Engineer: The target is a nucleotidyltransferase domain-containing protein from Flavobacterium sp., possibly just one domain of it: MYTIKKLHTHIQNFLSELEVNNFVISRVVLFGSYAKGGVHENSDIDLAIWLKNYTDQQQDFLSKISAKFYPINAKFYDANETEEEDPFVGIIEQTGKELPIENIKKTTLWT

The starting design is an 88-residue minibinder: QSELERMLEQLERVMAEMPSNLMIYVLYFYSAALAYYNEERERRGRGRPKTPEEREIEALFRRLEESEDPYENMRLLREILKVMIRLQ

Predicted structure:
Amino acid sequence: MYTIKKLHTHIQNFLSELEVNNFVISRVVLFGSYAKGGVHENSDIDLAIWLKNYTDQQQDFLSKISAKFYPINAKFYDANETEEEDPFVGIIEQTGKELPIENIKKTTLWT
Amino acid sequence: QSELERMLEQLERVMAEMPSNLMIYVLYFYSAALAYYNEERERRGRGRPKTPEEREIEALFRRLEESEDPYENMRLLREILKVMIRLQ
Repeated sequence: MYTIKKLHTHIQNFLSELEVNNFVISRVVLFGSYAKGGVHENSDIDLAIWLKNYTDQQQDFLSKISAKFYPINAKFYDANETEEEDPFVGIIEQTGKELPIENIKKTTLWT
Repeated sequence: QSELERMLEQLERVMAEMPSNLMIYVLYFYSAALAYYNEERERRGRGRPKTPEEREIEALFRRLEESEDPYENMRLLREILKVMIRLQ
């Protein structure tokens, strides 16, 4: 199981990698066991991520980026879409919690 | 009411509700408290010797970062916020 520092750092590194690859992140929701409880040693970190510059052609590239950040399991959505077709989004919004991405992205220099 | 006082109030509300999953709240408050502390350290100048309060905050962060217990994490975050409020 991740300590809070490890969880924070891993999410921070993943979001940074998305931005380095020119993705513009609008919103991130943590869902699944980390949001609902029941986290186990092998639990995924389930993230739903809305991108302002999302295209379907980027799905393979996004999957390759995400694969570098095991155990993050990311789903990507178009932030400009007014009606989401993925029926799982309702479950994500009902059971998940939006992350404070601006705070997570800040550099940690306290030492 | 300062930003830190609002955060402490929110944290205490979450602890009083005793939610079945604290880890998401720990992540929320940890990231906010860490960002606040780092911003204050930059503002005051990093070349200065640390105050006793800054040493206390950093020791609390180290204990929090070593713990896998979300309840202990929330308690430590509460103490971190209280020390930060004293520094204001």

How does it sit?

Analyst: Every structure and change in binding here is computed, not measured. The binder's second helix supplies most of the interface. Its V26, L27 and Y30 lie against the target helix bearing I4, K5 and H8, while its I24, Y25 and Y28 meet the patch around target L30, K97 and P100. Binder N21 hydrogen-bonds to the backbone of target Y34 and A35. Binder L34, Y37 and E58 gather around target W110, and binder E39 and E65 form salt bridges with target K106 and K5, respectively.

Engineer: Giving the binder Y25K and L64Q would impair recognition of the target. True?

Analyst: True, recognition is predicted to suffer. Binder Y25 rests against target K97, and a lysine there puts two positive charges close together. Binder position 64 only grazes target I4 with either side chain. Repulsion is a plausible cause, though the replacements are not separated. The starting design remains the incumbent, the best so far.

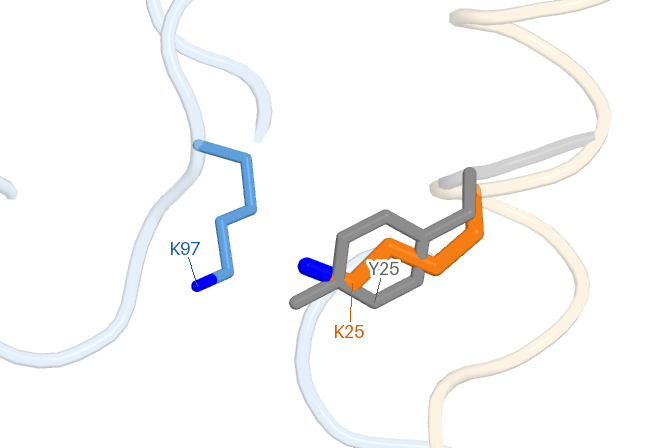
Binder Y25K beside target K97, with the old side chain gray, the new one orange and the target blue. The close-ups each come from a single predicted structure, whose polar contacts are dashed; the description keeps to bonds found in a majority of the models.

Engineer: Does the variant with L27A and E65K retain less affinity than the incumbent?

Analyst: Yes, far less, by prediction. Binder L27 fits against target I4, H8 and L99, and binder E65 pairs with target K5. Alanine removes hydrophobic bulk and lysine reverses a complementary charge, so either could hurt. The variant cannot be placed reliably on the target, leaving its contacts unknown.

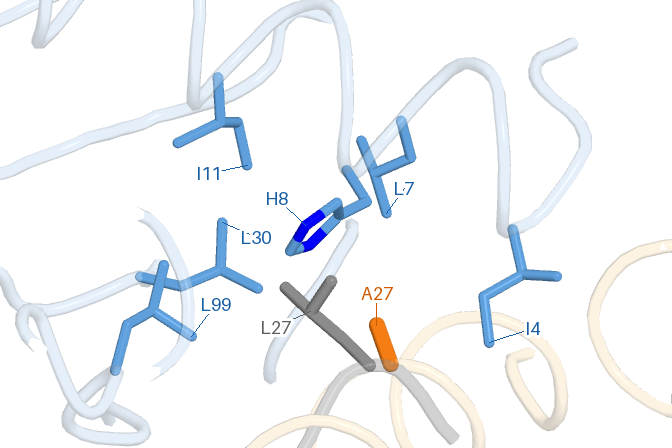
Binder L27A among target I4, L7, H8, I11, L30 and L99.

Engineer: Do A35L and E42I undermine what the incumbent already does well?

Analyst: No, predicted binding keeps pace. Binder position 35 trades contact with target N103 for target K106, and binder position 42 has no lasting partner either way. A tie leaves the incumbent unchanged, so neither carries forward.

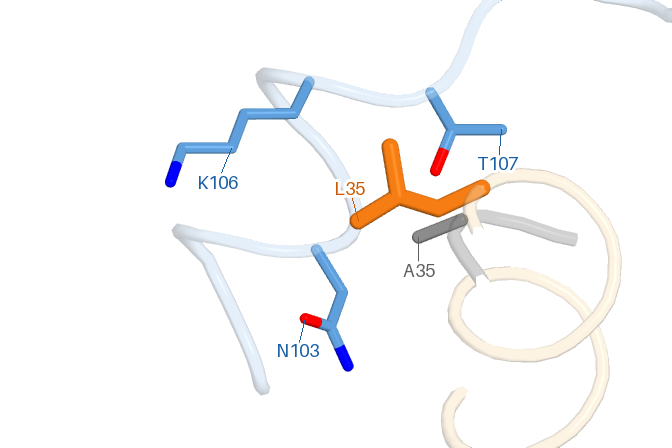
Binder A35L near target N103, K106 and T107.

Engineer: If the incumbent acquires R62F, which way would binding move?

Analyst: Probably nowhere; the prediction stays flat. The binder's arginine, on the third helix, only brushes target W110. Phenylalanine could in principle stack with a tryptophan, but here it finds no stable contact.

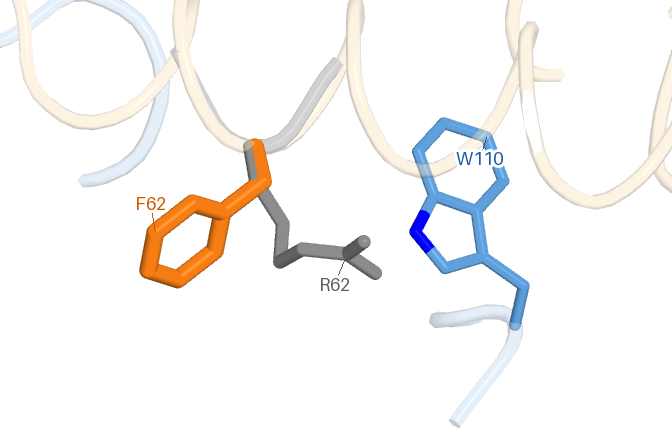
Binder R62F near target W110.

Engineer: Can I order Y30Q without worrying about losing binding?

Analyst: No, predicted binding drops sharply. Binder Y30 lies across target I4, K5 and H8, and with glutamine no trustworthy bound arrangement emerges. Glutamine can still hydrogen-bond but lacks the broad aromatic face, which suggests that the ring's coverage of this target helix is what matters.

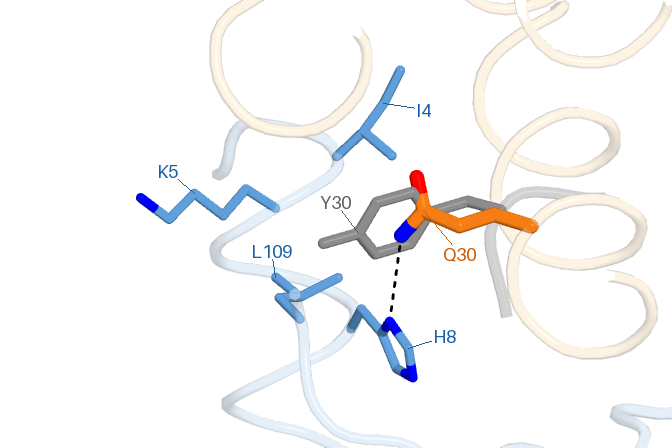
Binder Y30Q with target I4, K5, H8 and L109.

Engineer: A32L would impair recognition. True?

Analyst: Not true; predicted recognition improves. Binder A32 hardly reaches target N103, whereas leucine settles against both target P100 and N103, probably filling spare room. Elsewhere, binder I24, L27 and Y28 gain contact with target A35, L7 and K97, respectively, while binder M23 leaves target L7. This variant becomes the incumbent.

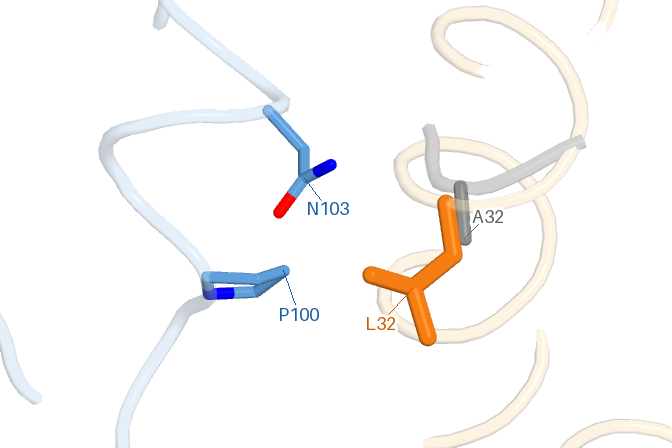
Binder A32L beside target P100 and N103.

Engineer: Does the K50H variant retain less affinity than this incumbent?

Analyst: No, its computed affinity is about the same. Binder position 50 lies in a loop, where neither lysine nor histidine engages the target consistently.

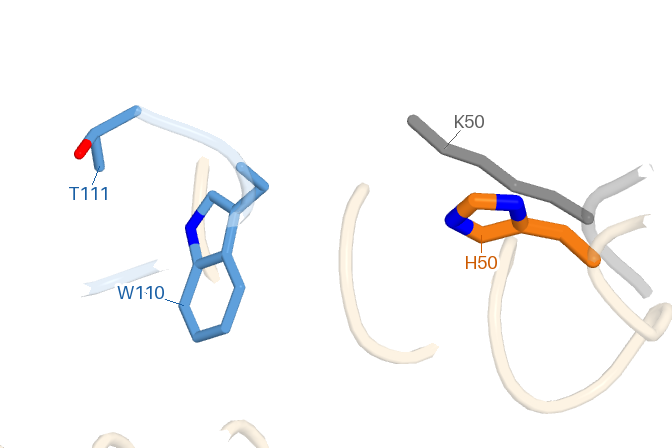
Binder K50H with target W110 and T111.

Engineer: Does I24F undermine the incumbent's hold on the target?

Analyst: No, it is predicted to build on it. Binder I24 touches target L30, A35 and K97; phenylalanine keeps target L30 and K97 and exchanges target A35 for L99. The larger ring may span the two leucines better. Nearby, binder S20 gains a hydrogen bond to the backbone of target K36, though binder N21 loses its bond to target Y34 and binder L27 loses contact with target L99. I24F joins A32L in the incumbent.

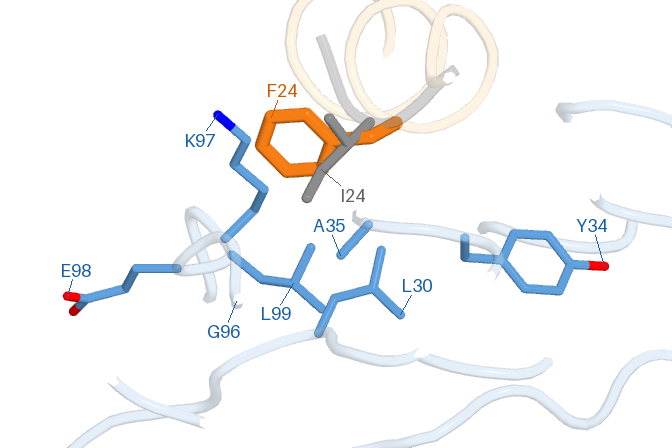
Binder I24F among target L30, Y34, A35, K97 and L99.

Engineer: Suppose it now acquires M23A. Where would binding go?

Analyst: Most likely nowhere, according to the prediction. Binder M23 leans on target Y34 in this incumbent, and alanine only skims it, while binder L34 picks up target T108. The methionine's packing appears dispensable.

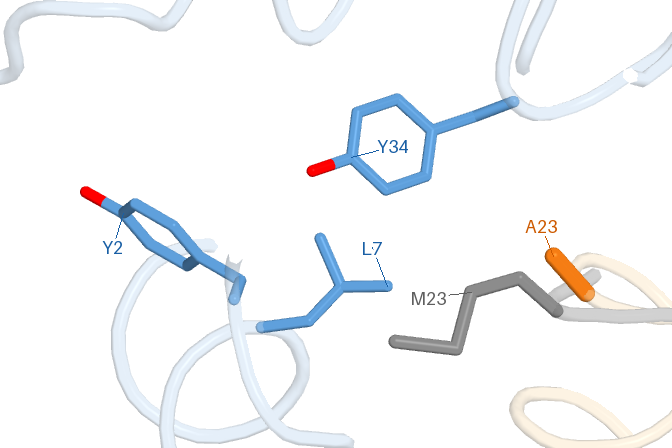
Binder M23A near target Y2, L7 and Y34.

Engineer: Can I order E65G without sacrificing binding?

Analyst: Yes, binding is expected to hold steady. The salt bridge to target K5 disappears, but the glycine's backbone hydrogen-bonds to target T3. Binder L34 also gains target W110 as binder L27 loses target L7. The new contacts may compensate, or the bridge may simply be worth little.

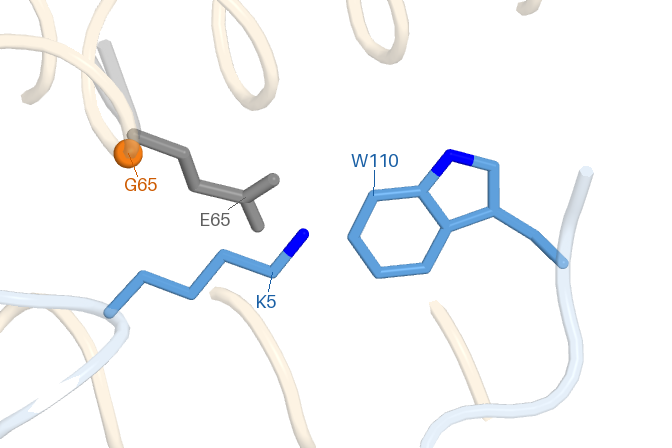
Binder E65G with target K5 and W110.

Engineer: M18E together with A35S would impair recognition. True?

Analyst: Not true; modelled recognition improves. Binder S35 keeps alanine's contacts with target N103 and K106 and adds a hydrogen bond to that asparagine. Binder position 18, in a loop, has no steady partner before or after. Binder N21 regains its bond to target Y34 and binder F24 reaches target E98, while binder S20 loses its bond to target K36. A small hydroxyl suiting a polar neighbor is a reasonable explanation, but neither replacement can take sole credit. Both enter the incumbent.

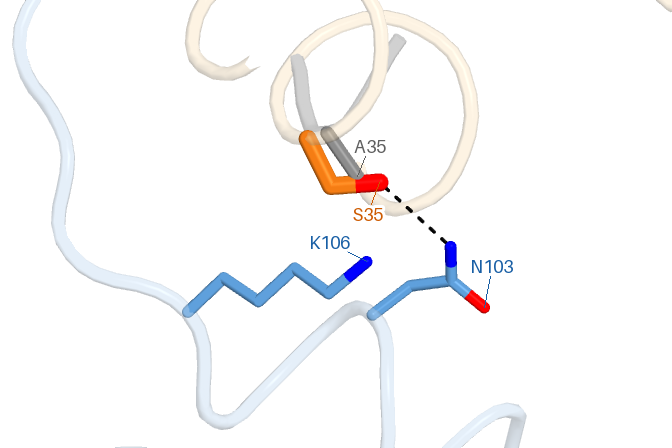
Binder A35S beside target N103 and K106.

Engineer: Does the N38Q variant retain less affinity?

Analyst: No, predicted affinity is much the same. Binder N38 hydrogen-bonds to the backbone of target W110. The longer glutamine bonds to the backbone of target T108 instead and lies against target T107 and T108, apparently an even trade along this loop.

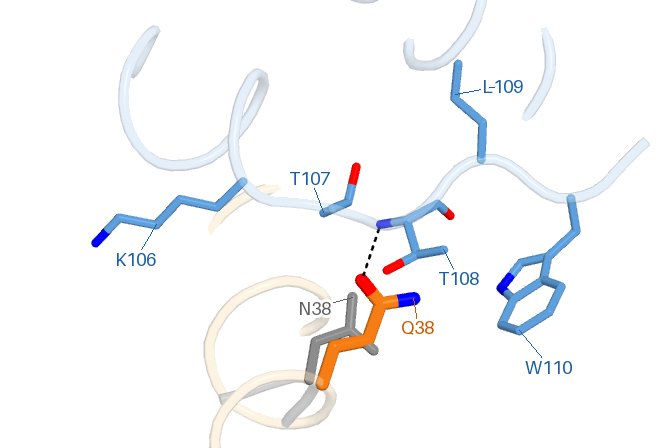
Binder N38Q alongside target K106 through W110.

Engineer: Do E9A and L81M undermine the incumbent?

Analyst: No, the variant keeps pace in the prediction. These positions belong to the binder's first and fourth helices, and neither has a lasting target contact with the old or new side chain.

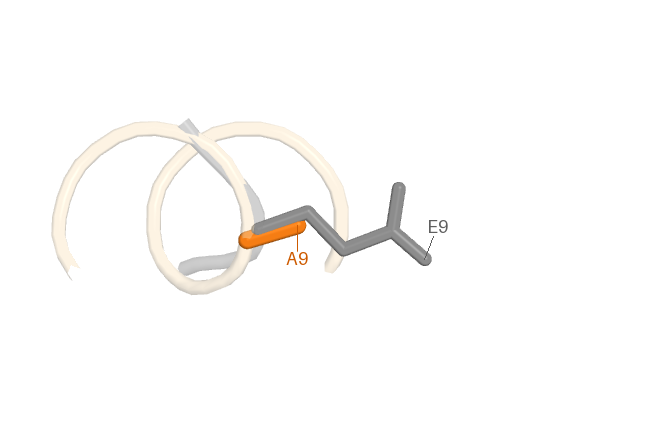
Binder E9A, with no target residue close enough to draw.

Engineer: With Q10E added, which direction would binding move?

Analyst: Probably neither; computed binding stays level. Binder position 10, on the first helix, is off the interface, so the added charge has no direct partner. Binder S35 slips from target K106 at no evident cost.

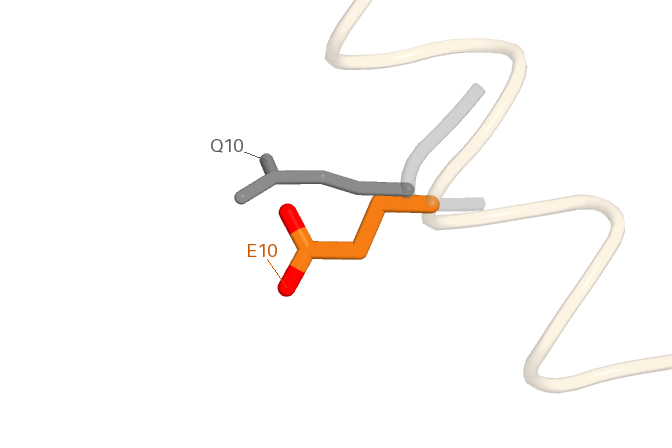
Binder Q10E, with no target residue within drawing range.

Engineer: Can I order F24P with E58R and expect to keep binding?

Analyst: No, binding is predicted to drop. Binder F24 contacts target L30, K97, E98 and L99, whereas proline reaches only target A35 and K97. Binder R58 merely grazes target W110, where glutamate rests against it, and binder N38 loses its hydrogen bond to that residue. Losing the ring's hydrophobic contacts could explain the drop, but this pair alone cannot assign blame.

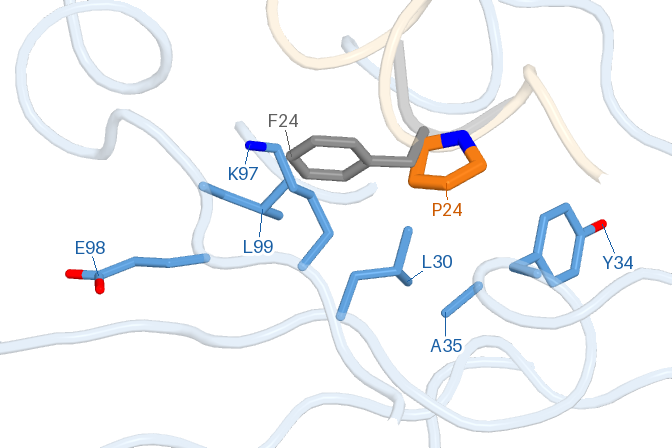
Binder F24P among target L30, A35, K97, E98 and L99.

Engineer: Y71E plus N73Q would impair recognition. True?

Analyst: Not true; predicted recognition stays steady. On the binder's fourth helix, position 71 has no regular target contact and position 73 only brushes target I4, before and after. Binder Y37 and N38 let go of target W110, binder L64 leaves target I4, and binder M23 gains target V39, with little net effect.

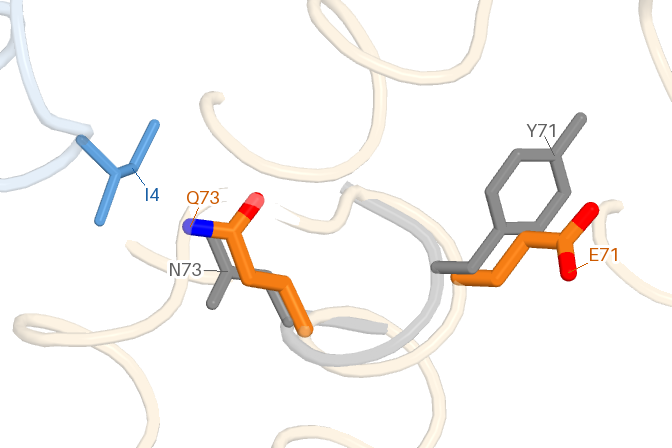
Binder N73Q and Y71E with target I4.

Engineer: Does the E66A variant hold less affinity than the incumbent?

Analyst: No, modelled affinity is about equal. Neither side chain at this spot on the binder's third helix makes sustained contact with the target, so removing the charge seems immaterial.

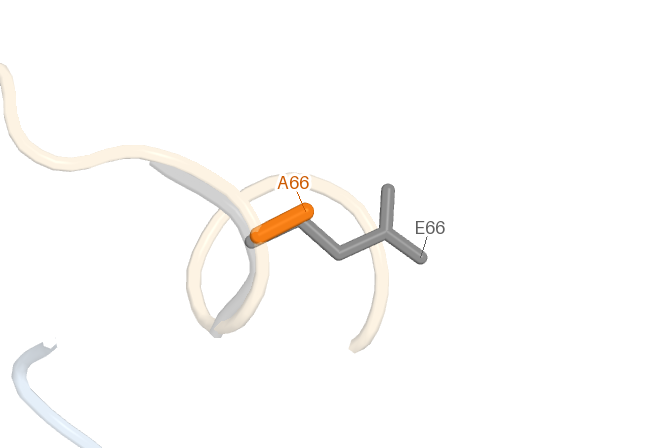
Binder E66A, with no target residue near enough to show.

Engineer: Does E58R alone undermine what the incumbent does well?

Analyst: No, it is predicted to keep pace. Arginine maintains contact with target W110 and hydrogen-bonds to the backbone of target T111, while binder N38 loses its bond to target W110. That points to F24P as the likely liability in the earlier pair, although a combined effect remains possible.

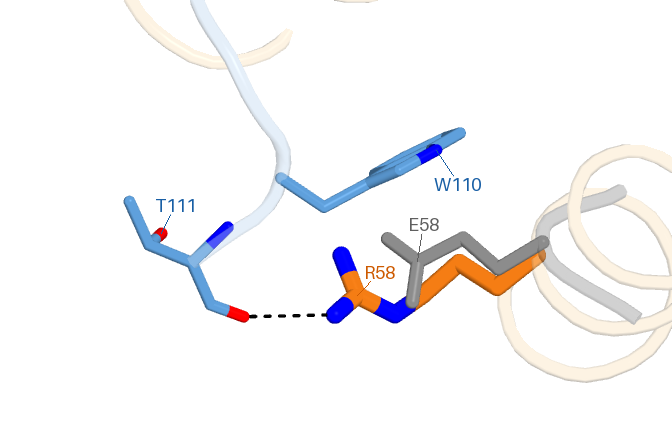
Binder E58R beside target W110 and T111.

Engineer: If the incumbent acquires M23K and K50P, which way would binding move?

Analyst: Downward, the prediction says. Binder M23 nestles against target L7 and Y34, while lysine only skims target M1. Proline ends binder position 50's faint contact with target W110. Binder N21 also loses its hydrogen bond to target A35 and its contacts with target K36 and G37, and new packing by binder L27 and Y28 apparently fails to compensate. Since alanine is tolerated at binder position 23, a charge beside hydrophobic residues seems likelier to hurt than lost bulk. Proline could also distort its loop in a way histidine does not, so the cause stays open.

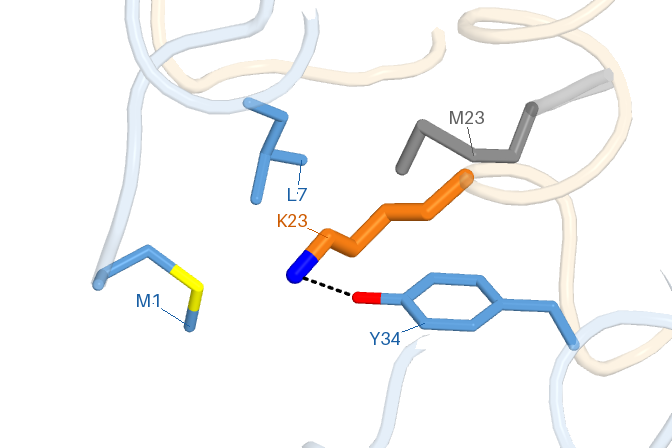
Binder M23K near target M1, L7 and Y34.

Engineer: Which design is best overall?

Analyst: The one carrying M18E, I24F, A32L and A35S, which has a confidently modelled interface and is predicted to bind far better than the start: QSELERMLEQLERVMAEEPSNLMFYVLYFYSLALSYYNEERERRGRGRPKTPEEREIEALFRRLEESEDPYENMRLLREILKVMIRLQ

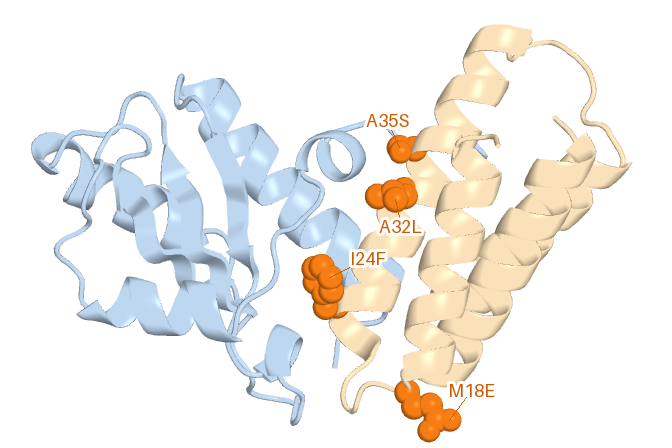
The whole final complex, with the target pale blue, the binder pale orange and the side chains that differ from the start as orange spheres.

Engineer: What does this target want from a binder?

Analyst: The predictions favor substantial hydrophobic side chains along the binder's second helix. Single replacements make the clearest case for three: an aromatic ring at position 24 against target L30, K97 and L99, tyrosine at 30 across target I4, K5 and H8, and leucine at 32 against target P100 and N103. Paired replacements suggest, less firmly, keeping binder L27 and Y25 and offering target N103 a small hydrogen-bonding side chain from binder position 35, a gain seen only alongside M18E.

Binder N21 contributes hydrogen bonds to the target backbone and binder E39 a salt bridge, though neither is tested directly. Binder positions 38, 58 and 65 touch the target yet accept the single replacements tried, and variants that change only positions off the interface stay level.

The predictions argue most clearly against giving up the ring at binder position 30. With the caution due to paired replacements, they also discourage shrinking binder L27, putting proline at binder position 24, and placing lysine beside target K97, target K5 or the hydrophobic patch at target L7 and Y34.